# An antibody Fv against a Streptomyces family I36 peptidase inhibitor

The starting design was an antibody Fv modelled against a peptidase inhibitor family I36 protein from Streptomyces, on a surface made mostly of loops.

Target: MLVRSLTALACGAVATLALGVSPASAAPAASCDGALVLWDNVNYNGTHICFGSWESESDLGKVSALPSGSMQDKTSSVQNLTDSAFCLFVDNNYAGDRFTVYAHTSIVDMRVPNPYWNDKISSVRPGSC

Starting design: VH: EVQLQQSGAELVKPGSSVKISCKTSGDNFNDELVNWVKQSHGKSLEWIGNILPLYGTARYNQKFKGKATLTVDKSSSTAYIQLNSLTSEDSAVYYCARRVFTDGPDGLVLHRYWGQGTTLTVSS VL: DIVMTQSPASLSASVGDTVTITCRASEFIGIDLTWYQQKQGGSPQLLVYAASKLADAVPSRFSGSGSGTQFSLKINRLQPEDFGTYYCQHSQKSSSAFGGGTKLEIK

A model of the two together, with the target as the first chain:
Amino acid sequence: MLVRSLTALACGAVATLALGVSPASAAPAASCDGALVLWDNVNYNGTHICFGSWESESDLGKVSALPSGSMQDKTSSVQNLTDSAFCLFVDNNYAGDRFTVYAHTSIVDMRVPNPYWNDKISSVRPGSC
Amino acid sequence: EVQLQQSGAELVKPGSSVKISCKTSGDNFNDELVNWVKQSHGKSLEWIGNILPLYGTARYNQKFKGKATLTVDKSSSTAYIQLNSLTSEDSAVYYCARRVFTDGPDGLVLHRYWGQGTTLTVSS
Amino acid sequence: DIVMTQSPASLSASVGDTVTITCRASEFIGIDLTWYQQKQGGSPQLLVYAASKLADAVPSRFSGSGSGTQFSLKINRLQPEDFGTYYCQHSQKSSSAFGGGTKLEIK
């Protein structure tokens, strides 16, 4: 039984209410706060995509990144702000070489210690490898 | 298959300290958080904090900072909570718990394993 | 800190009834909502995660729903083994909290 929720944990919050409307039940802002964040550039910069603690994606090429484009084969830094470890995979569909990003840890530069991992990640799921 | 075995009940005097253990059996002790939860008699569950065994890094509920200290021993796959300056308000059952995702034949499976609980009684 | 308000605090129901327990978060938590069942003398057991996903081996008469700040656990065709205490939990941001619990007593 696979738990996947693709509902709306988009960083940069297309659904973010930046309006001055102060309703008691305003739609919550979408954000990467408390998420796993895959970044295009080192040092947590550039194009990015977010996942909640139980979200997975079998093909980063088929989902939109923020502000645009995709994170397929582009990840150069990672922040895991969740309570879940994640397994990051080189190939689509949770295949190929893989490594774990532990809960509440970050990788400032995917080239360290091994440049192999930079710009390779194609799928991601919760749980350690 | 993953099991969390906690140390036995403790009866202690006010002002003392106690250390409760949570031994895990199973793969990947280092890779997943160990959470600690307090349950006073007849009351709700309270999250104390968690620790990532790989790095020994702990996070705490603000209410428990200064009261609880979380540590691990990676060689024995055991997590610990130390409770200091005990008062009767610390009398409770203490649980350890782990969240684990595994691969299954039909996709990803979430497991949440709990220890059996350790009863702490602080009595004059 | 995010406060979880759970209601009702207790309820009594007959076997065969349908009951609903609610949980409200003081801030947006998306679907980061977990339900546990605790039977007397036992540890909490995972029931629902991600607001609506049933844990392994949980009967389909249980269902979770909601997102954002409002969540519900529904139990259809209540069985004698369903009595106990139910808790919601979030683990959003750098902390976690439980609701106050709902004690379900079976008549």

Numbering is sequential along each chain, and antibody residues are marked heavy or light. Heavy CDR-H1 and CDR-H2 covered target Tyr102 to Thr105. In CDR-H3, heavy Phe101 lay against target Trp54, Pro126 and Gly127, while heavy Asp103 formed a salt bridge with target Arg125. The light chain gathered around target Trp54, and light Lys93 paired with target Asp33.

All structures and outcomes here were computed, and none was measured in an experiment. Each trial was made from the current lead and compared with it.

## CDR-H1, CDR-H3 and the salt bridges

Trial 1, heavy E32R + D103K, was a far poorer predicted binder than the starting design. Heavy Glu32 had only grazed target Ala85, Gly127 and Ser128, but heavy Asp103 had paired with target Arg125. Lysine there would bring like charges together, a plausible cause, although the variant could not be placed reliably.

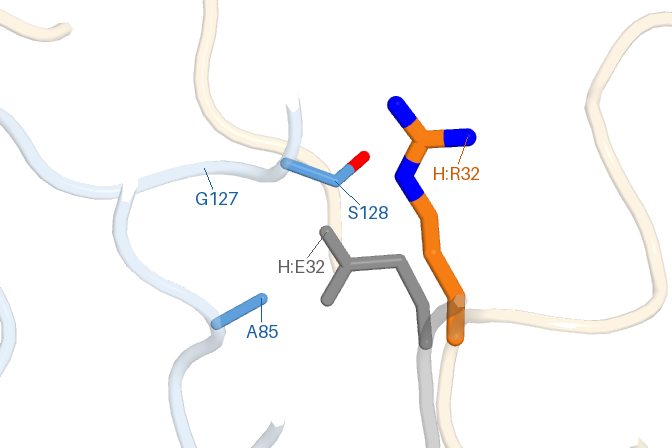
Heavy E32R laid onto the earlier pose near target Ala85, Gly127 and Ser128, with the old side chain gray, the new one orange and target residues blue. Throughout, dashed lines are the polar contacts of just the one model drawn; the text follows the consensus of the predictions, so the two can differ.

Trial 2 combined heavy E32Q with light Y49V + K93N and was expected to reduce affinity sharply. No dependable pose emerged. Neutral asparagine cannot reproduce the salt bridge from light Lys93 to target Asp33, which may have mattered, though the other mutations could have contributed.

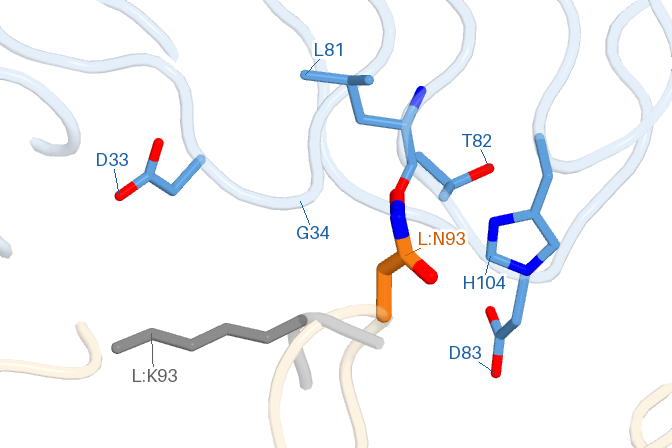
Light K93N with target Asp33, Gly34 and Asp83.

In trial 3, heavy R99Y + F101L, the modelled interface deteriorated severely. Heavy Arg99 had hydrogen-bonded to target Ser84, and heavy Phe101 had spanned target Trp54, Pro126 and Gly127. Leucine offers less flat surface and tyrosine lacks arginine's charge, so both contacts may have suffered, but the new arrangement was uncertain.

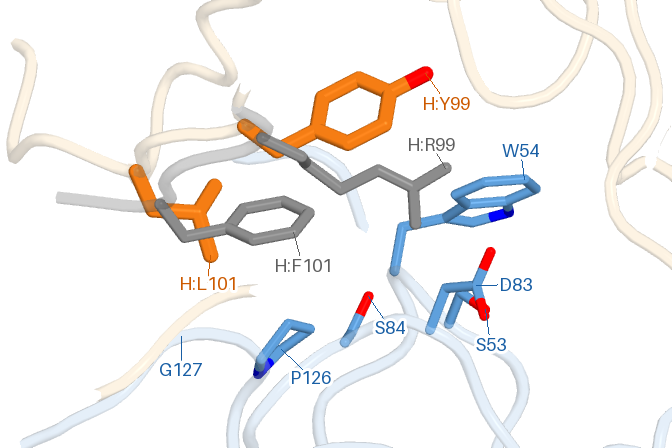
Heavy R99Y + F101L laid onto the earlier pose near target Trp54, Ser84, Pro126 and Gly127.

Trial 4, heavy Y55I + F101S + D103K, was predicted to be highly damaging. It removed the heavy Tyr55 ring from target Thr105, stripped away the heavy Phe101 ring and reversed the charge facing target Arg125. Any of these could explain the lack of a credible pose.

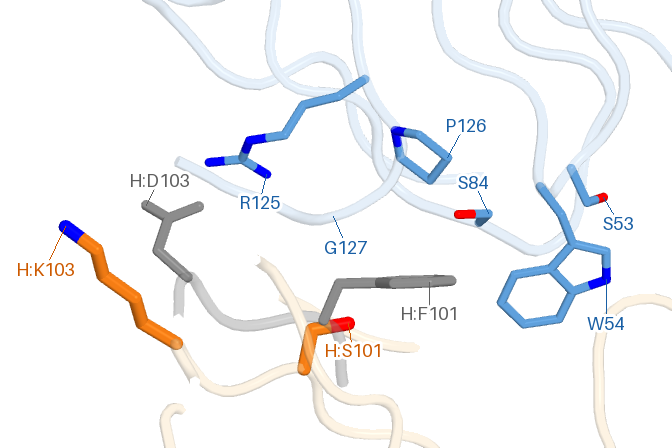
Heavy F101S + D103K with target Trp54, Arg125, Pro126 and Gly127.

Trial 5 paired heavy E32N with light K53I and was predicted to bind much more weakly. Heavy Glu32 had been marginal to the interface, and light Lys53 had made no consistent contact. With no reliable model of the variant, the contacts did not explain the loss.

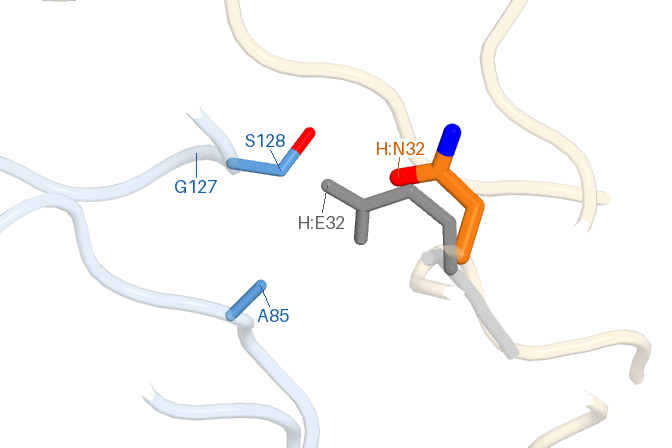
Heavy E32N laid onto the earlier pose near target Ala85, Gly127 and Ser128.

Trial 6, heavy D31L with light F28Y, gave a poorer predicted binder. Heavy Asp31 had rested against target Tyr102 and Ser128, while light Phe28 had just brushed target Ala29. Leucine may suit that partly polar spot less well than aspartate, though its placement was unresolved.

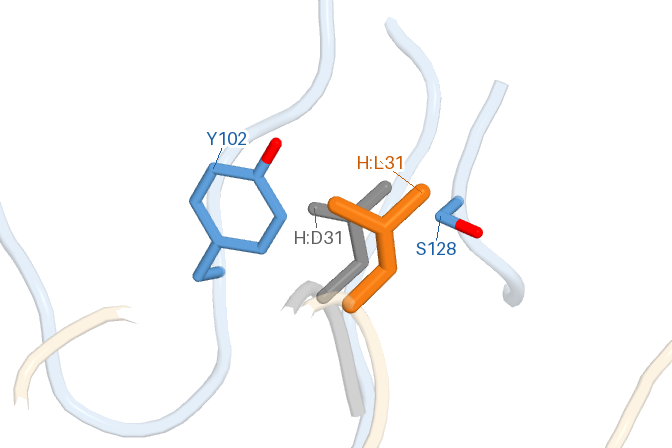
Heavy D31L with target Tyr102 and Ser128.

With heavy E32T and light Y49L, trial 7 was expected to reduce affinity greatly. Neither original residue had gripped the target, and the variant had no trustworthy pose, so direct contacts offered little explanation.

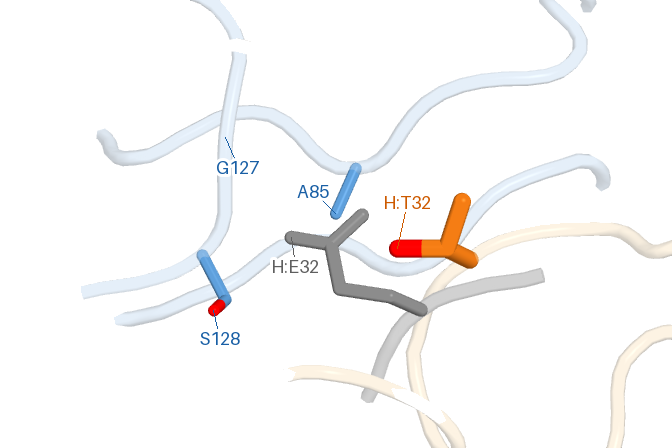
Heavy E32T with target Ala85, Gly127 and Ser128.

## Around target Trp54, Asp83 and Arg125

Trial 8 joined heavy L108P to light D32A + S91F, and the modelled interface deteriorated badly. Heavy Leu108 had leaned on target Arg125 and Pro126, and light Asp32 on target Trp54. Light Ser91 had sat at the edge of target Asp83, where a bulky phenylalanine might crowd the acid. No clear pose was available to test that idea.

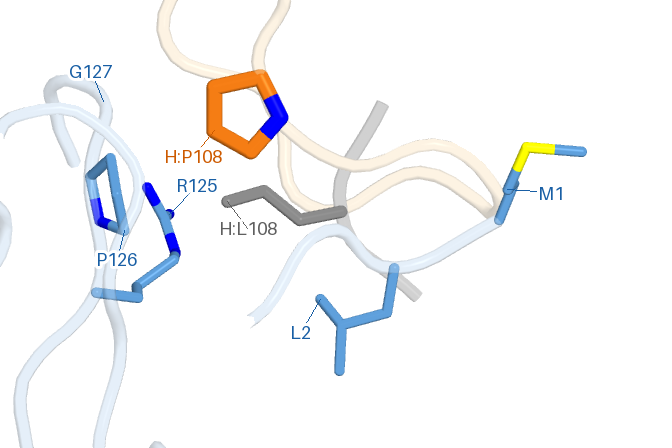
Heavy L108P laid onto the earlier pose near target Arg125, Pro126 and Gly127.

Trial 9, heavy N50T + V109A with light L54F, was predicted to be very damaging. Of these residues, only heavy Asn50 had reached the target, faintly, at Asp83. The variant's position was uncertain, and altered support for the loops was as conceivable as a lost polar contact.

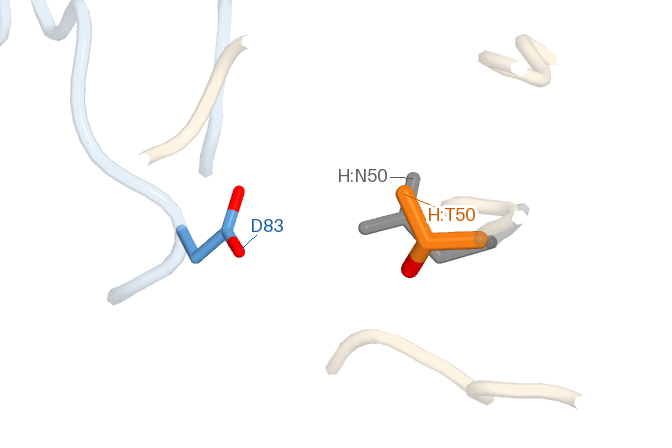
Heavy N50T laid onto the earlier pose near target Asp83.

Trial 10, heavy E32Y + L108P with light I31L, was predicted to bind more tightly and became the current lead. Where glutamate had hardly engaged, heavy Tyr32 lay against target Gly127 and hydrogen-bonded to target Ser128, including its backbone. Glycine leaves the main chain accessible to a flat ring, which may explain the fit.

Heavy Pro108 kept contact with target Arg125 but not Pro126. Light Leu31 only skimmed target Trp54, and light Asp32 lost its contact there, while light Gln92 gained a hydrogen bond to the backbone of target Asp33. The tyrosine was a plausible contributor, but no mutation was isolated. Heavy Pro108, also present in trial 8, was evidently acceptable in this combination.

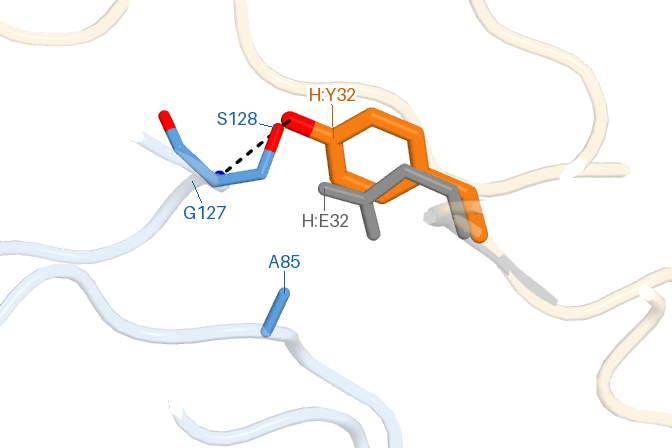
Heavy E32Y with target Ala85, Gly127 and Ser128.

Trial 11 added heavy L33V and light Q92K to the new lead, yielding a much poorer predicted binder. Heavy Leu33 had contacted target Asp83 and Ala103, and light Gln92 had supplied the new backbone hydrogen bond. Without a reliable pose, either change could have been responsible.

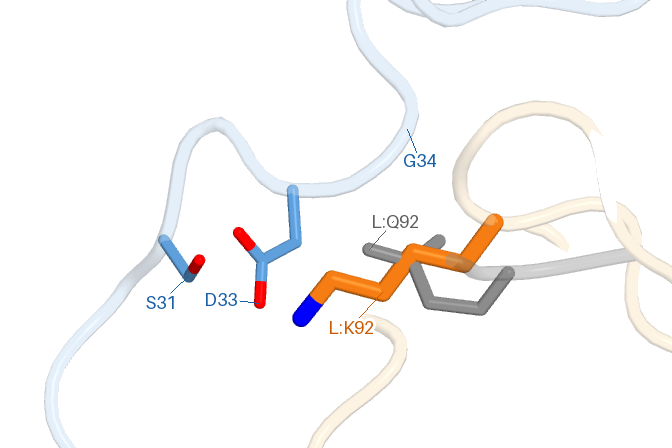
Light Q92K laid onto the earlier pose near target Ser31, Asp33 and Gly34.

Trial 12, heavy P108Q with light L31F + Y49F, was expected to reduce affinity steeply. In the current lead, heavy Pro108 met target Arg125 and light Tyr49 rested on target Trp54, with light Leu31 nearby. A looser CDR-H3 or crowding at the tryptophan might have been the cause, but the variant could not be positioned with confidence.

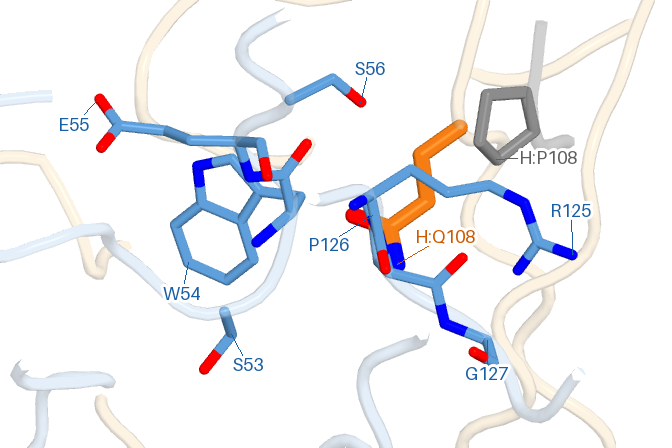
Heavy P108Q laid onto the earlier pose near target Trp54, Arg125 and Pro126.

## The heavy chain along target Ala103 to Thr105

In trial 13, heavy L33M + R99K, the modelled interface improved, and both mutations were carried forward. Heavy Met33 retained leucine's contacts with target Asp83 and Ala103 and also reached target His104. Heavy Lys99 merely brushed target Ser53 and Ser84, to which arginine had hydrogen-bonded in the preceding lead. Methionine's flexible reach may have helped, though the effects were not separated.

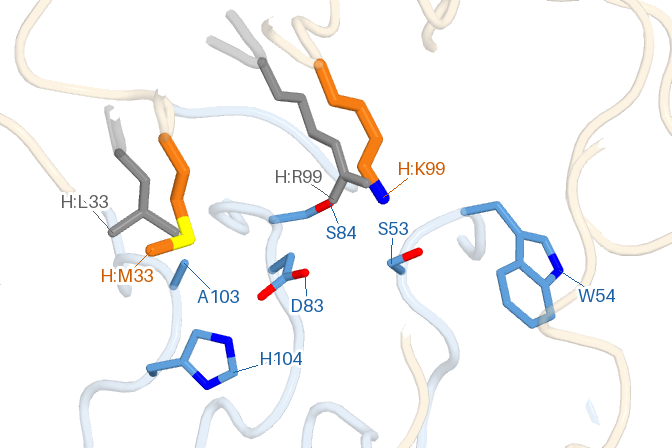
Heavy L33M + R99K with target Ser53, Asp83, Ser84, Ala103 and His104.

Trial 14, heavy Y32L + Y55V, was predicted to bind far more weakly. Heavy Tyr32 had covered target Gly127 and bonded to the backbone of target Ser128, while heavy Tyr55 had met target Thr105. The replacements have neither ring nor hydroxyl, which may be why no convincing pose remained.

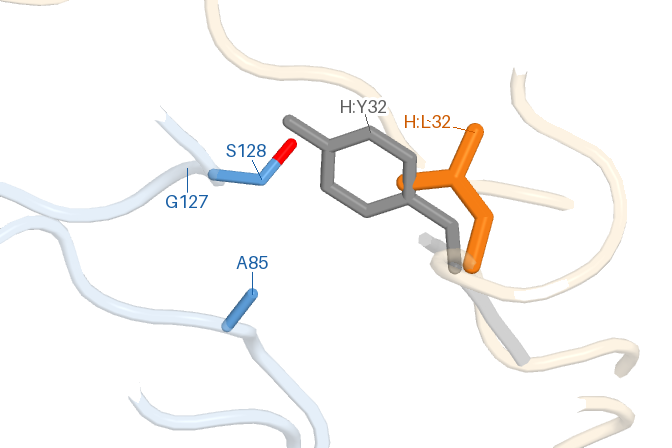
Heavy Y32L with target Ala85, Gly127 and Ser128.

Trial 15 combined heavy R59Q with light S52P + K93R and was a poorer predicted binder. Heavy Gln59 preserved arginine's packing and hydrogen bond with target His104 but lost its salt bridge to target Asp83. The pose shifted, and heavy Lys99 paired with that aspartate instead. Light Arg93 formed a salt bridge with target Asp33, which lysine had simply rested against in the current lead, and light position 52 stayed out of steady contact. The new charge pairs apparently did not offset losing heavy Arg59 or introducing proline into CDR-L2.

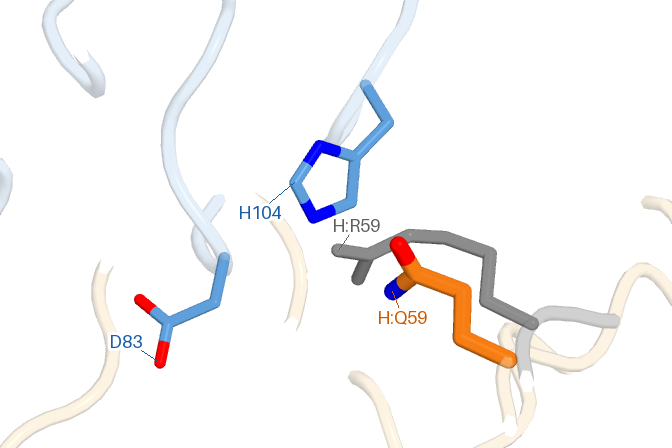
Heavy R59Q with target Asp83 and His104.

Trial 16, heavy M33V + R112Y, was expected to enhance affinity and became the current lead. Heavy Val33 gave up methionine's contact with target His104 and only grazed target Asp83 and Ala103. Heavy position 112 had no consistent target contact before or after, so these contacts did not explain the gain. Valine's acceptance here cast suspicion on light Q92K in trial 11, although the backgrounds differed.

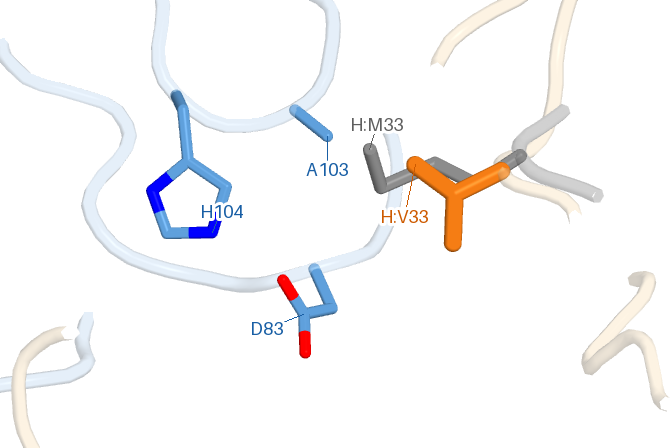
Heavy M33V with target Asp83, Ala103 and His104.

## The whole interface

The trial 16 design was the best overall and a far better predicted binder than the start, with a confidently modelled interface. It carried heavy E32Y + L33V + R99K + L108P + R112Y and light I31L.

Final design: VH: EVQLQQSGAELVKPGSSVKISCKTSGDNFNDYVVNWVKQSHGKSLEWIGNILPLYGTARYNQKFKGKATLTVDKSSSTAYIQLNSLTSEDSAVYYCARKVFTDGPDGPVLHYYWGQGTTLTVSS VL: DIVMTQSPASLSASVGDTVTITCRASEFIGLDLTWYQQKQGGSPQLLVYAASKLADAVPSRFSGSGSGTQFSLKINRLQPEDFGTYYCQHSQKSSSAFGGGTKLEIK

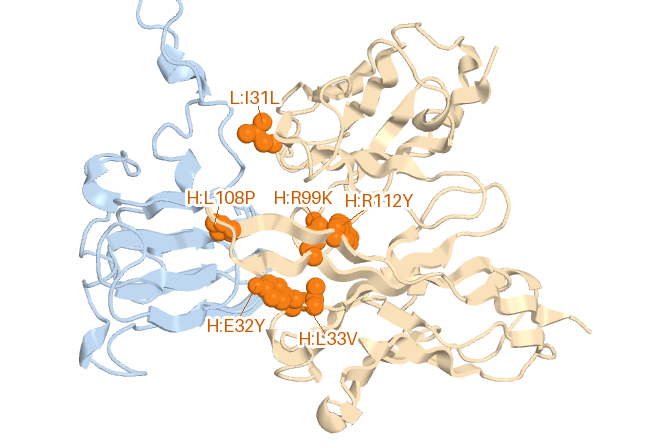
The final complex, with the target pale blue, the binder pale orange and side chains that differ from the start as orange spheres.

Along target Arg125 to Ser128, the predictions favored aromatic rings at heavy Tyr32 and Phe101, an acid at heavy Asp103 and a polar side chain at heavy Asp31, with proline accepted at heavy 108. Target Asp83 was met by positively charged heavy Arg59 and hydrogen-bonding heavy Asn50, while heavy Leu54 and Tyr55 covered target Tyr102 and Thr105. Target Trp54 drew nonpolar packing from light Leu31, Tyr49, Ala50 and, presumably, the hydrocarbon stem of light Lys53. Heavy position 33 accommodated several hydrophobic sizes.

Because mutations always came in groups, the warnings are tentative. The predictions disfavored designs that put a positive charge opposite target Arg125, removed the rings at heavy 32, 55 or 101, neutralized heavy Arg59, or replaced light Gln92 or Lys93 beside target Asp33.